The target is an actinomycete protein annotated as ribosomal protein S27AE, possibly just one domain of it.

Its sequence is: MSLLLARTNAEAHLYMELQPCGTCGATEFHPRSSVVMAEGDLASRYHGACPNCGTEREYTFRIPEDIIFPEADRVRFGADEPSELLDPGDWLWVADLYTRHTPADPGGLPDADRARFGRDLATAVAAIEEVLKFVPAGADQVPPEAFFSERGREVYATEPGRFRAARLKAVEYAYRELAEGFLG

The binder is a 126-residue nanobody, numbered sequentially rather than by an antibody scheme, which starts as: QVQLQESGGGLVQAGGSLRLSCAASGSGGRAIFMGWYRQAPGKEREFVAGIAKKGKALYADSVKGRFTISRDNAKNTVYLQMNSLKPEDTAVYYCAVLVELSDDDDDDDGTWVRYWGQGTQVTVSS

Backbone model:
């Protein structure tokens, strides 16, 4: 079985945070990382014991050959290609996770709180952008065959209309505008 | 960003030795892995050896026992000692550095970037 690509360290960590321990179901996981050789090239290896039950957990991902430049004031999980680790439903779920407790208005918040909510919104924007990468050129929605995870299929089945491109773009715009208010 | 300066290639008889070096400069990031790939005419580029920041070394099976990789962190330089060279070791050898770009020493959420050197020719005559 070929290893899946982790386009960034941030993507790898996000993926692992979404995986429950196979023994006890706990999601907390603080792996140690290393670089190993796999499939004729470099791979990132993450391993450690589940903090709840002690079961050894391990993940290995391909490391990209292409350069991914970080951008100031922007969260980025990968380049132009869609994620191999998280499907459109996973990404939308992540966007929801990072926005569920965000205040409508930064007014009156301490600087540290405003910065944190701004980063959370920037993360949600990046997640919506990841959903949009699954929309084929000329298409108006994420195709049903793009969903490959149990979580992603459940998110899709609950409300398929959330995966229309126009709706995703409207949500992205709204989150981007709100993030600018918190960050600046 | 990161600039790589390779040296040490050349022509050598079978059974001989060469030492390659690669100095990395301009790095503001963390070099988590430094190493060497090679490409022979008409073949794809292949991994040869690499060494992590903490000193763990990795080798392709074809060079184990003959090649030794080492790293001088003070000089930000990686070395490849190549002994018992064979004609099949003839290739262009490329230095490669894997960098994690992050604004914070505690931030493990950075981006991986792989930089390549321009390559140095190693030719092993029979």
């Amino acid at each position: 079985m070929s290893l899946l690509l982790a386009r960034t360290n941030a993507e790898a960590h996000l993926y692992m945070e979404l995986q429950p321990c196979g023994t006890c179901g706990a999601t907390e996981f603080h792996p140690r990382s290393s670089v190993v050789m796999a499939e004729g090239d470099l791979a990132s290896r993450y391993h450690g014991a589940c903090p709840n039950c002690g079961t050894e957990r391990e993940y290995t991902f391909r490391i990209p050959e292409d350069i991914i430049f970080p951008e100031a004031d922007r969260v980025r999980f990968g380049a132009d290609e869609p994620s191999e680790l998280l499907d459109p439903g996973d990404w939308l779920w992540v966007a929801d996770l990072y926005t569920r407790h965000t205040p409508a208005d930064p007014g009156g918040l301490p600087d540290a709180d405003r910065a944190r909510f701004g980063r959370d919104l920037a993360t949600a924007v990046a997640a919506i952008e990841e959903v949009l990468k699954f929309v084929p050129a000329g298409a108006d929605q994420v195709p049903p065959e793009a969903f490959f995870s149990e979580r992603g299929r459940e998110v899709y089945a609950t409300e398929p209309g959330r995966f229309r491109a126009a709706r995703l773009k409207a949500v992205e715009y709204a989150y981007r505008e709100l993030a600018e208010g918190f960050l600046g | 960003q990161v600039q790589l300066q390779e040296s040490g290639g050349g022509l050598v008889q079978a059974g001989g030795s060469l030492r390659l070096s690669c100095a990395a400069s301009g790095s503001g990031g963390r070099a988590i892995f430094m190493g060497w790939y090679r490409q022979a005419p008409g073949k794809e580029r292949e991994f040869v050896a690499g060494i992590a920041k903490k000193g763990k070394a990795l080798y392709a099976d074809s060079v184990k026992g003959r090649f030794t990789i080492s790293r001088d962190n003070a000089k930000n330089t990686v070395y490849l000692q190549m002994n018992s060279l064979k004609p099949e070791d003839t290739a262009v050898y490329y230095c490669a550095v894997l960098v994690e770009l992050s604004d914070d020493d505690d931030d493990d959420d950075g981006t991986w970037v792989r930089y390549w050197g321009q390559g140095t020719q190693v030719t092993v005559s029979s």

The site on the target centers on strand residues S33 to M37, D41, L42, S44 and Y46. Around them lie N9 and H13 in a helix and the loop residues G40, I63, P64, E65 and I67. All the structures here are models, and every binding outcome is predicted from them rather than measured.

Each mutant is compared with the template, the best design so far. Initially that is the starting nanobody, which has no reliable placement on the target.

On this prediction, F33R/T111L/V113Y/R114N would make binding weaker. It trades an aromatic ring in CDR1 for a positive charge, while CDR3 loses a charge and gains bulk. Neither mutant nor template docks convincingly, so contacts cannot explain the difference.

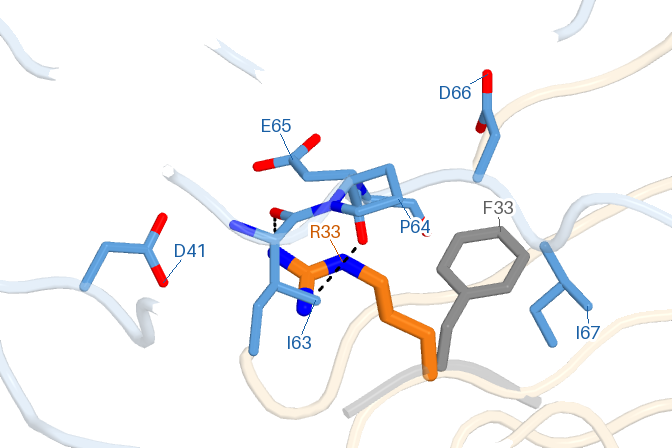
F33R near target D41 and I63 to I67, with the old binder overlaid on the new pose, the old side chain gray, the new one orange and target residues blue. These views use one predicted model apiece and draw its polar contacts as dashes; some don't hold up in repeat predictions, and the text doesn't count them.

For binding to the target, F33W/T111A is predicted to be detrimental. The CDR1 ring grows and CDR3 loses a hydroxyl, but with the placement still uncertain, neither can be singled out.

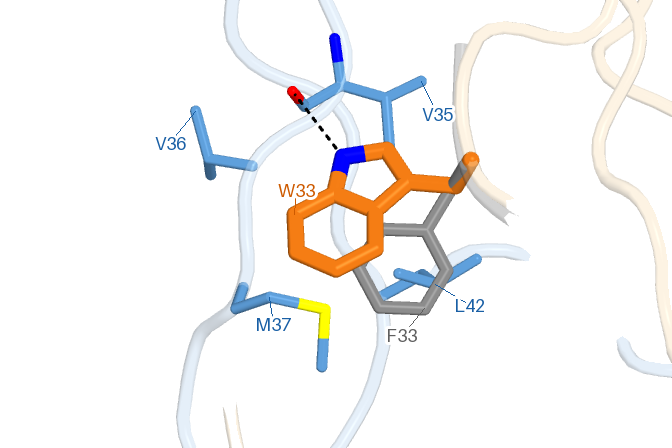
F33W with target V35, V36, M37 and L42, the old binder overlaid on the new pose.

After L58V/D109F/G110T/R114I, modeled binding is reduced. A CDR2 side chain shortens and CDR3 exchanges two charges for hydrophobic groups, without producing a defined interface.

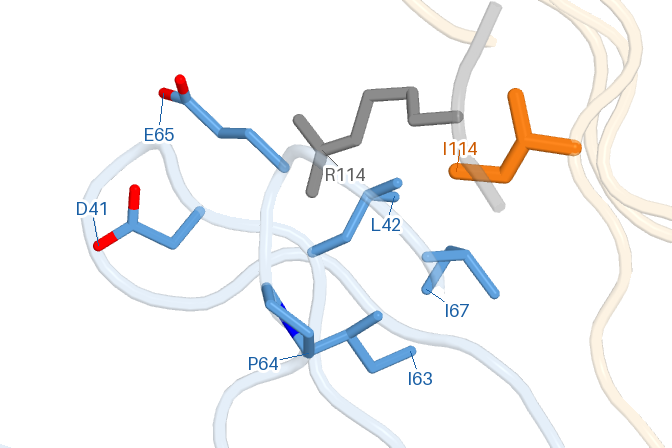
R114I beside target D41, L42, I63 and E65.

The G110L/T111V mutant is expected to engage the target less strongly than the template. Both replacements make CDR3 greasier, and losing glycine should restrict its backbone, yet the nanobody still finds no settled position.

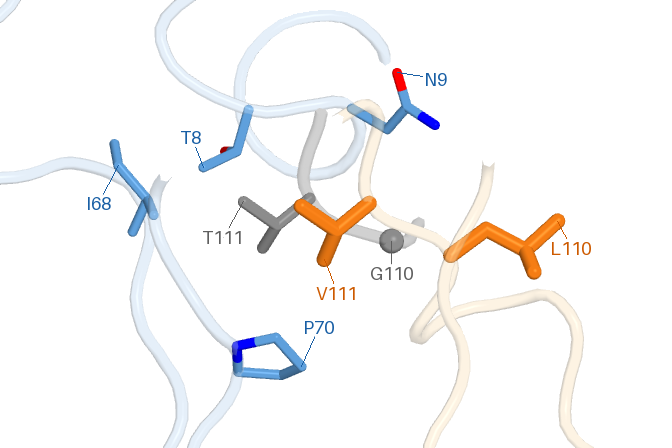
G110L and T111V with target T8, N9, I68 and P70.

L101M/R114L would, by the calculation, weaken binding. Methionine is a modest change from leucine in CDR3, whereas R114L removes a charged hydrogen-bond donor. There are no dependable contacts to say which matters.

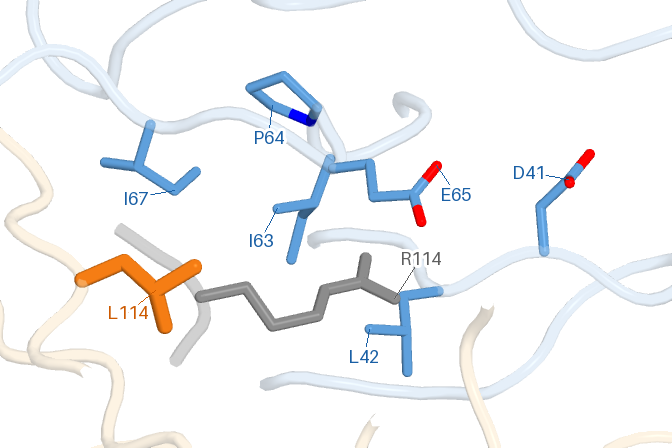
R114L with target D41, L42, I63 and I67.

L58H/L98V/W112Y/R114M comes out as unfavorable for predicted binding. CDR2 becomes more polar and three CDR3 side chains shrink, with the docking still unresolved.

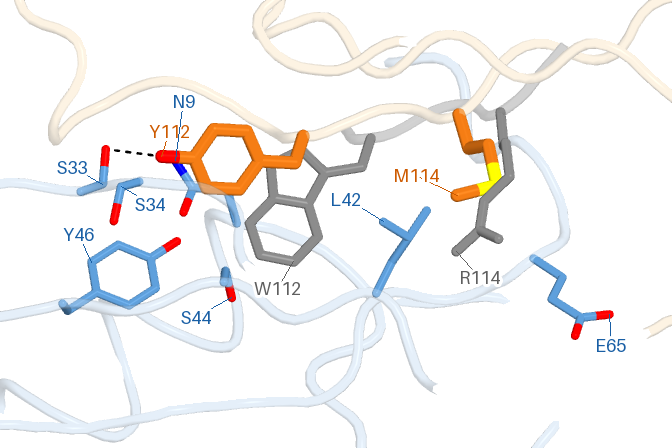
W112Y and R114M among target S33, S34, L42, S44 and E65.

With L98I/G110I, computed binding falls. Two beta-branched side chains enter CDR3 and may constrain it, but the model offers no trustworthy interface to judge them by.

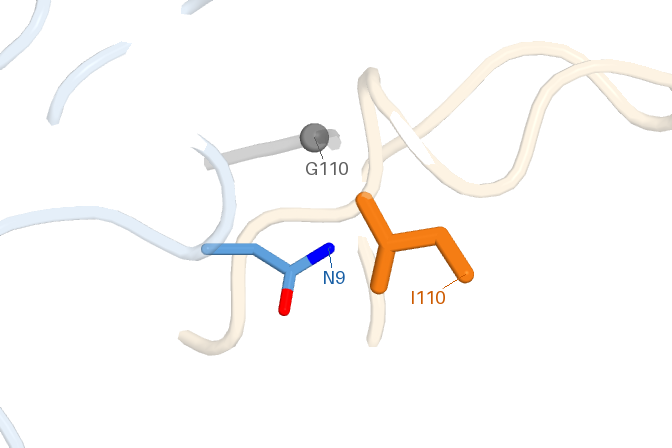
G110I next to target N9.

F33Q/G110D/V113I/R114G is predicted to hold the target more weakly than the template does. It removes the CDR1 ring and makes an already acidic CDR3 more negative. Again the placement is too uncertain for a structural explanation.

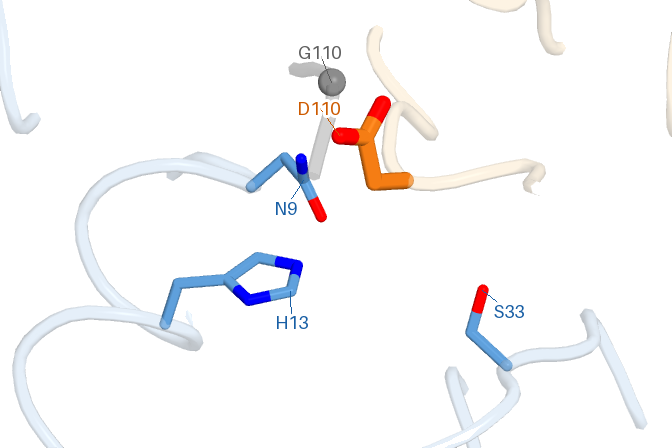
G110D with target N9, H13 and S33, the old binder overlaid on the new pose.

The prediction for D108I/R114L is weaker binding. Exchanging an acid and a base in CDR3 for aliphatic residues preserves net charge but yields no clear binding mode. The starting nanobody remains the template.

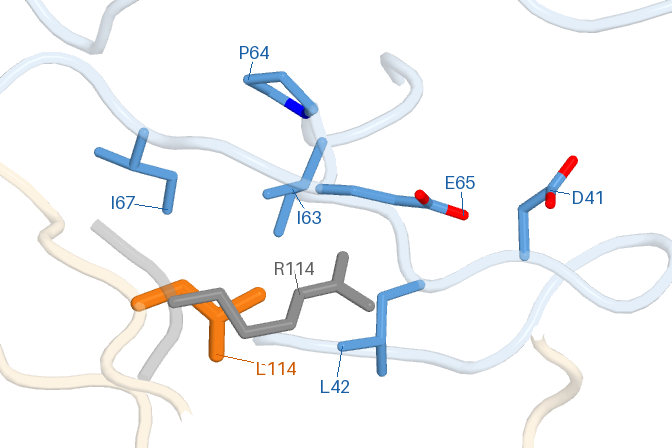
R114L near target D41, L42, P64 and E65.

For predicted binding, A52F/L58Y/D109N/W112F is highly beneficial. Where there was no reliable placement, there is now a defined interface. In CDR2, F52 lies against target V35 and V36, and Y58 against target M37. In CDR3, F112 covers target S33, S34, V35 and S44, while N109 just grazes target N9.

Aromatic rings suit this stretch of strand, presumably because they bury its exposed valines and methionine, and phenylalanine may fit beside the serines more easily than tryptophan. The four replacements arrive together, though, so none can take the credit alone. All are carried forward in the new template.

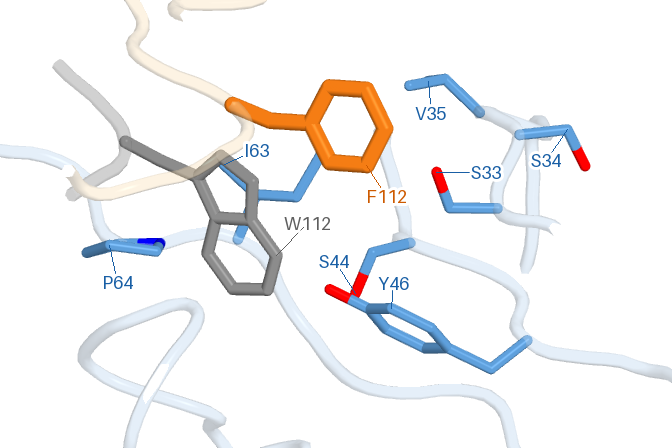
W112F with target S33, S34, V35, S44 and Y46.

After G110L/F112Y, modeled binding is essentially unchanged. Binder G110 only brushed target N9, and leucine adds just a light touch on S33. Y112 keeps the phenylalanine's packing and adds hydrogen bonds to target S33 and the backbone of S34. These may merely repay the cost of taking the hydroxyl out of water. The template is kept.

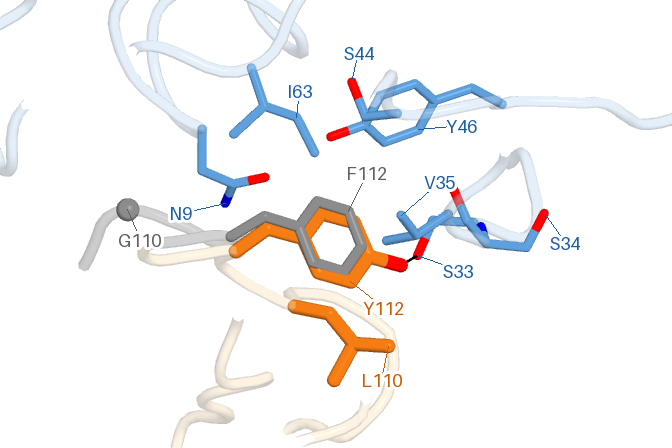
G110L and F112Y with target N9, S33, S34, V35 and S44.

The F112Y/R114L mutant is computed to engage the target less strongly than the template. Binder R114 makes a salt bridge with target D41, a hydrogen bond to the backbone of I63 and a nonpolar contact with L42. Leucine retains only the last. Y112 hydrogen-bonds to target S33, but its packing narrows to V35 and S44. In the framework, binder Y37 loses its hydrogen bond and packing with target D41, while binder F47 gains a contact with G40.

Since F112Y was tolerated alongside G110L, the lost arginine is the likelier cause, although it is not tested alone.

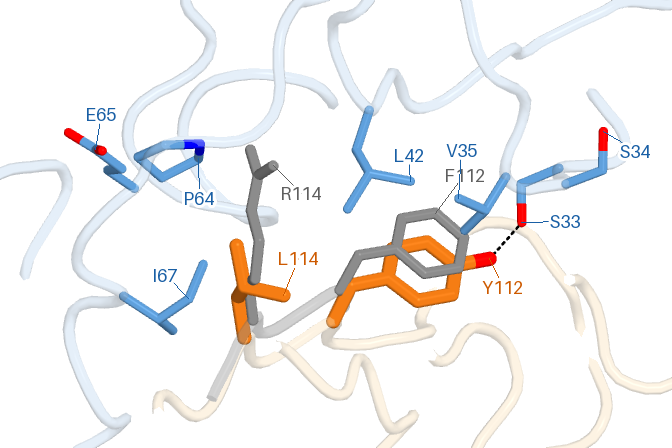
F112Y and R114L with target S33, S34, V35, L42 and E65.

On this prediction, L98P/D108Y/R114E/Y115I would make binding much weaker. In the template, binder L98 sits against target V35, L42 and I63, Y115 rests on target I67, and D108 has no persistent partner. The mutant no longer docks reliably. Proline could distort the base of CDR3, glutamate would put a negative charge where arginine paired with target D41, and isoleucine removes a packing ring. Any of these could contribute.

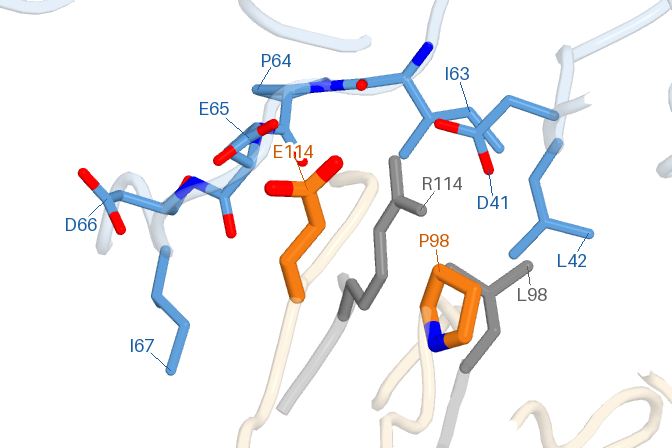
L98P and R114E with target D41, L42, I63 and I67, the mutant overlaid on the template's pose.

F33W/G110V is predicted to benefit binding. W33 meets the same target residues as the phenylalanine did, M37 and L42, and its larger ring may cover them more fully. V110 lightly touches target S33 and Y46 as well as N9, and neighboring binder N109 now hydrogen-bonds to N9, perhaps because the loop is steadier without glycine.

The two effects cannot be separated. F33W was also part of a losing mutant, with T111A on the starting sequence, so its value may depend on the surrounding residues. Both replacements join the template.

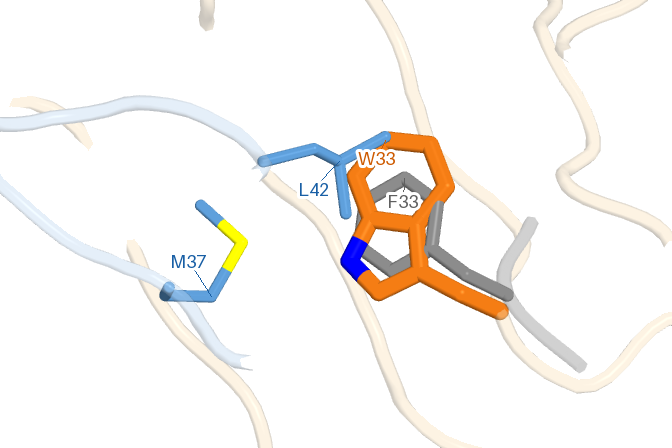
F33W beside target M37 and L42.

With E100R/V113K, expected binding is sharply reduced. Position 100 in CDR3 has no lasting target contact as either glutamate or arginine. K113 keeps the valine's contact with target I67 and also reaches F69, but binder L98 loses target I63, and binder F112 loses S33 and S34. A lysine charge is a poor match for those hydrophobic neighbors, and the charge reversal at 100 could reshape the loop. Either way, CDR3 seems less well seated, and the template stands.

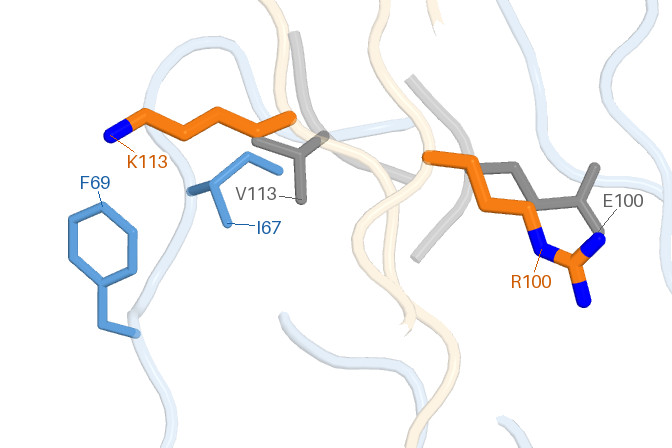
E100R and V113K with target I67 and F69.

The W33I/Y58A/V110H/F112L mutant is predicted to bind far less strongly than the template. It removes three rings at once: W33 from target M37 and L42, Y58 from M37, and F112 from the patch around V35. Histidine also replaces the lightly engaged V110. The model can no longer place the nanobody with confidence, plausibly because the smaller side chains cannot cover the strand.

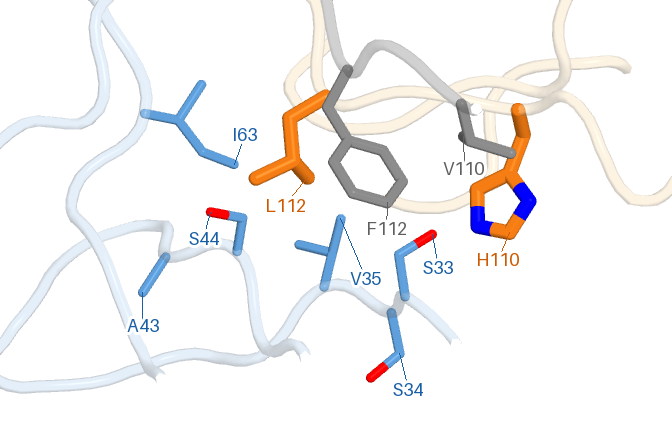
V110H and F112L with target S33, S34, V35 and S44, the mutant overlaid on the template's pose.

The best design overall therefore carries F33W/A52F/L58Y/D109N/G110V/W112F. Its predicted binding is far better than that of the start, though confidence in the modeled interface is only moderate.

Its sequence is: QVQLQESGGGLVQAGGSLRLSCAASGSGGRAIWMGWYRQAPGKEREFVAGIFKKGKAYYADSVKGRFTISRDNAKNTVYLQMNSLKPEDTAVYYCAVLVELSDDDDDDNVTFVRYWGQGTQVTVSS

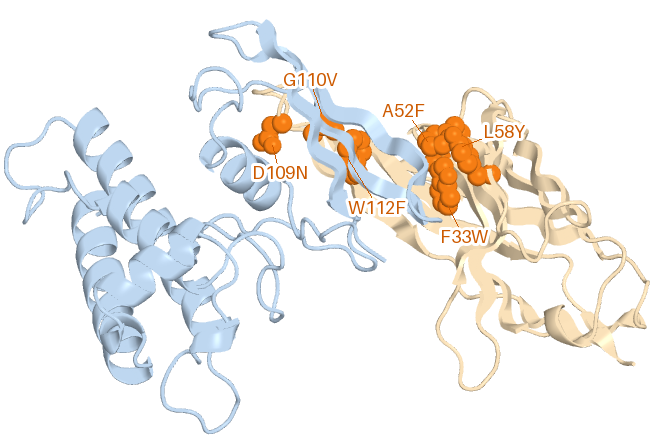
The final complex, with the target pale blue, the binder pale orange and side chains that differ from the start as orange spheres.

The predictions favor a binder that covers the target's V35, V36, M37 and L42 with aromatic side chains: tryptophan at 33, phenylalanine at 52 and 112, and tyrosine at 58, supported by binder I32, F47 and L98. Tyrosine at 112 appears tolerable but shows no advantage. Target I67 takes nonpolar contacts from binder V113 and Y115.

Beside this packing, the models favor specific polar partners. Arginine at 114 pairs with target D41 and hydrogen-bonds to the backbone of I63 and P64. Binder Y37 also bonds to D41, W116 to the backbone of E65, and N109 to N9, with valine at 110 making only light contact next to it.

The changes to avoid, each seen only in combination, are stripping the aromatic rings, neutralizing or reversing R114, putting proline at 98, and adding positive charge at 100 and 113. Extra hydrophobic residues in CDR3 are not enough by themselves: the favored designs combine rings over the strand with an arginine facing the target's aspartate.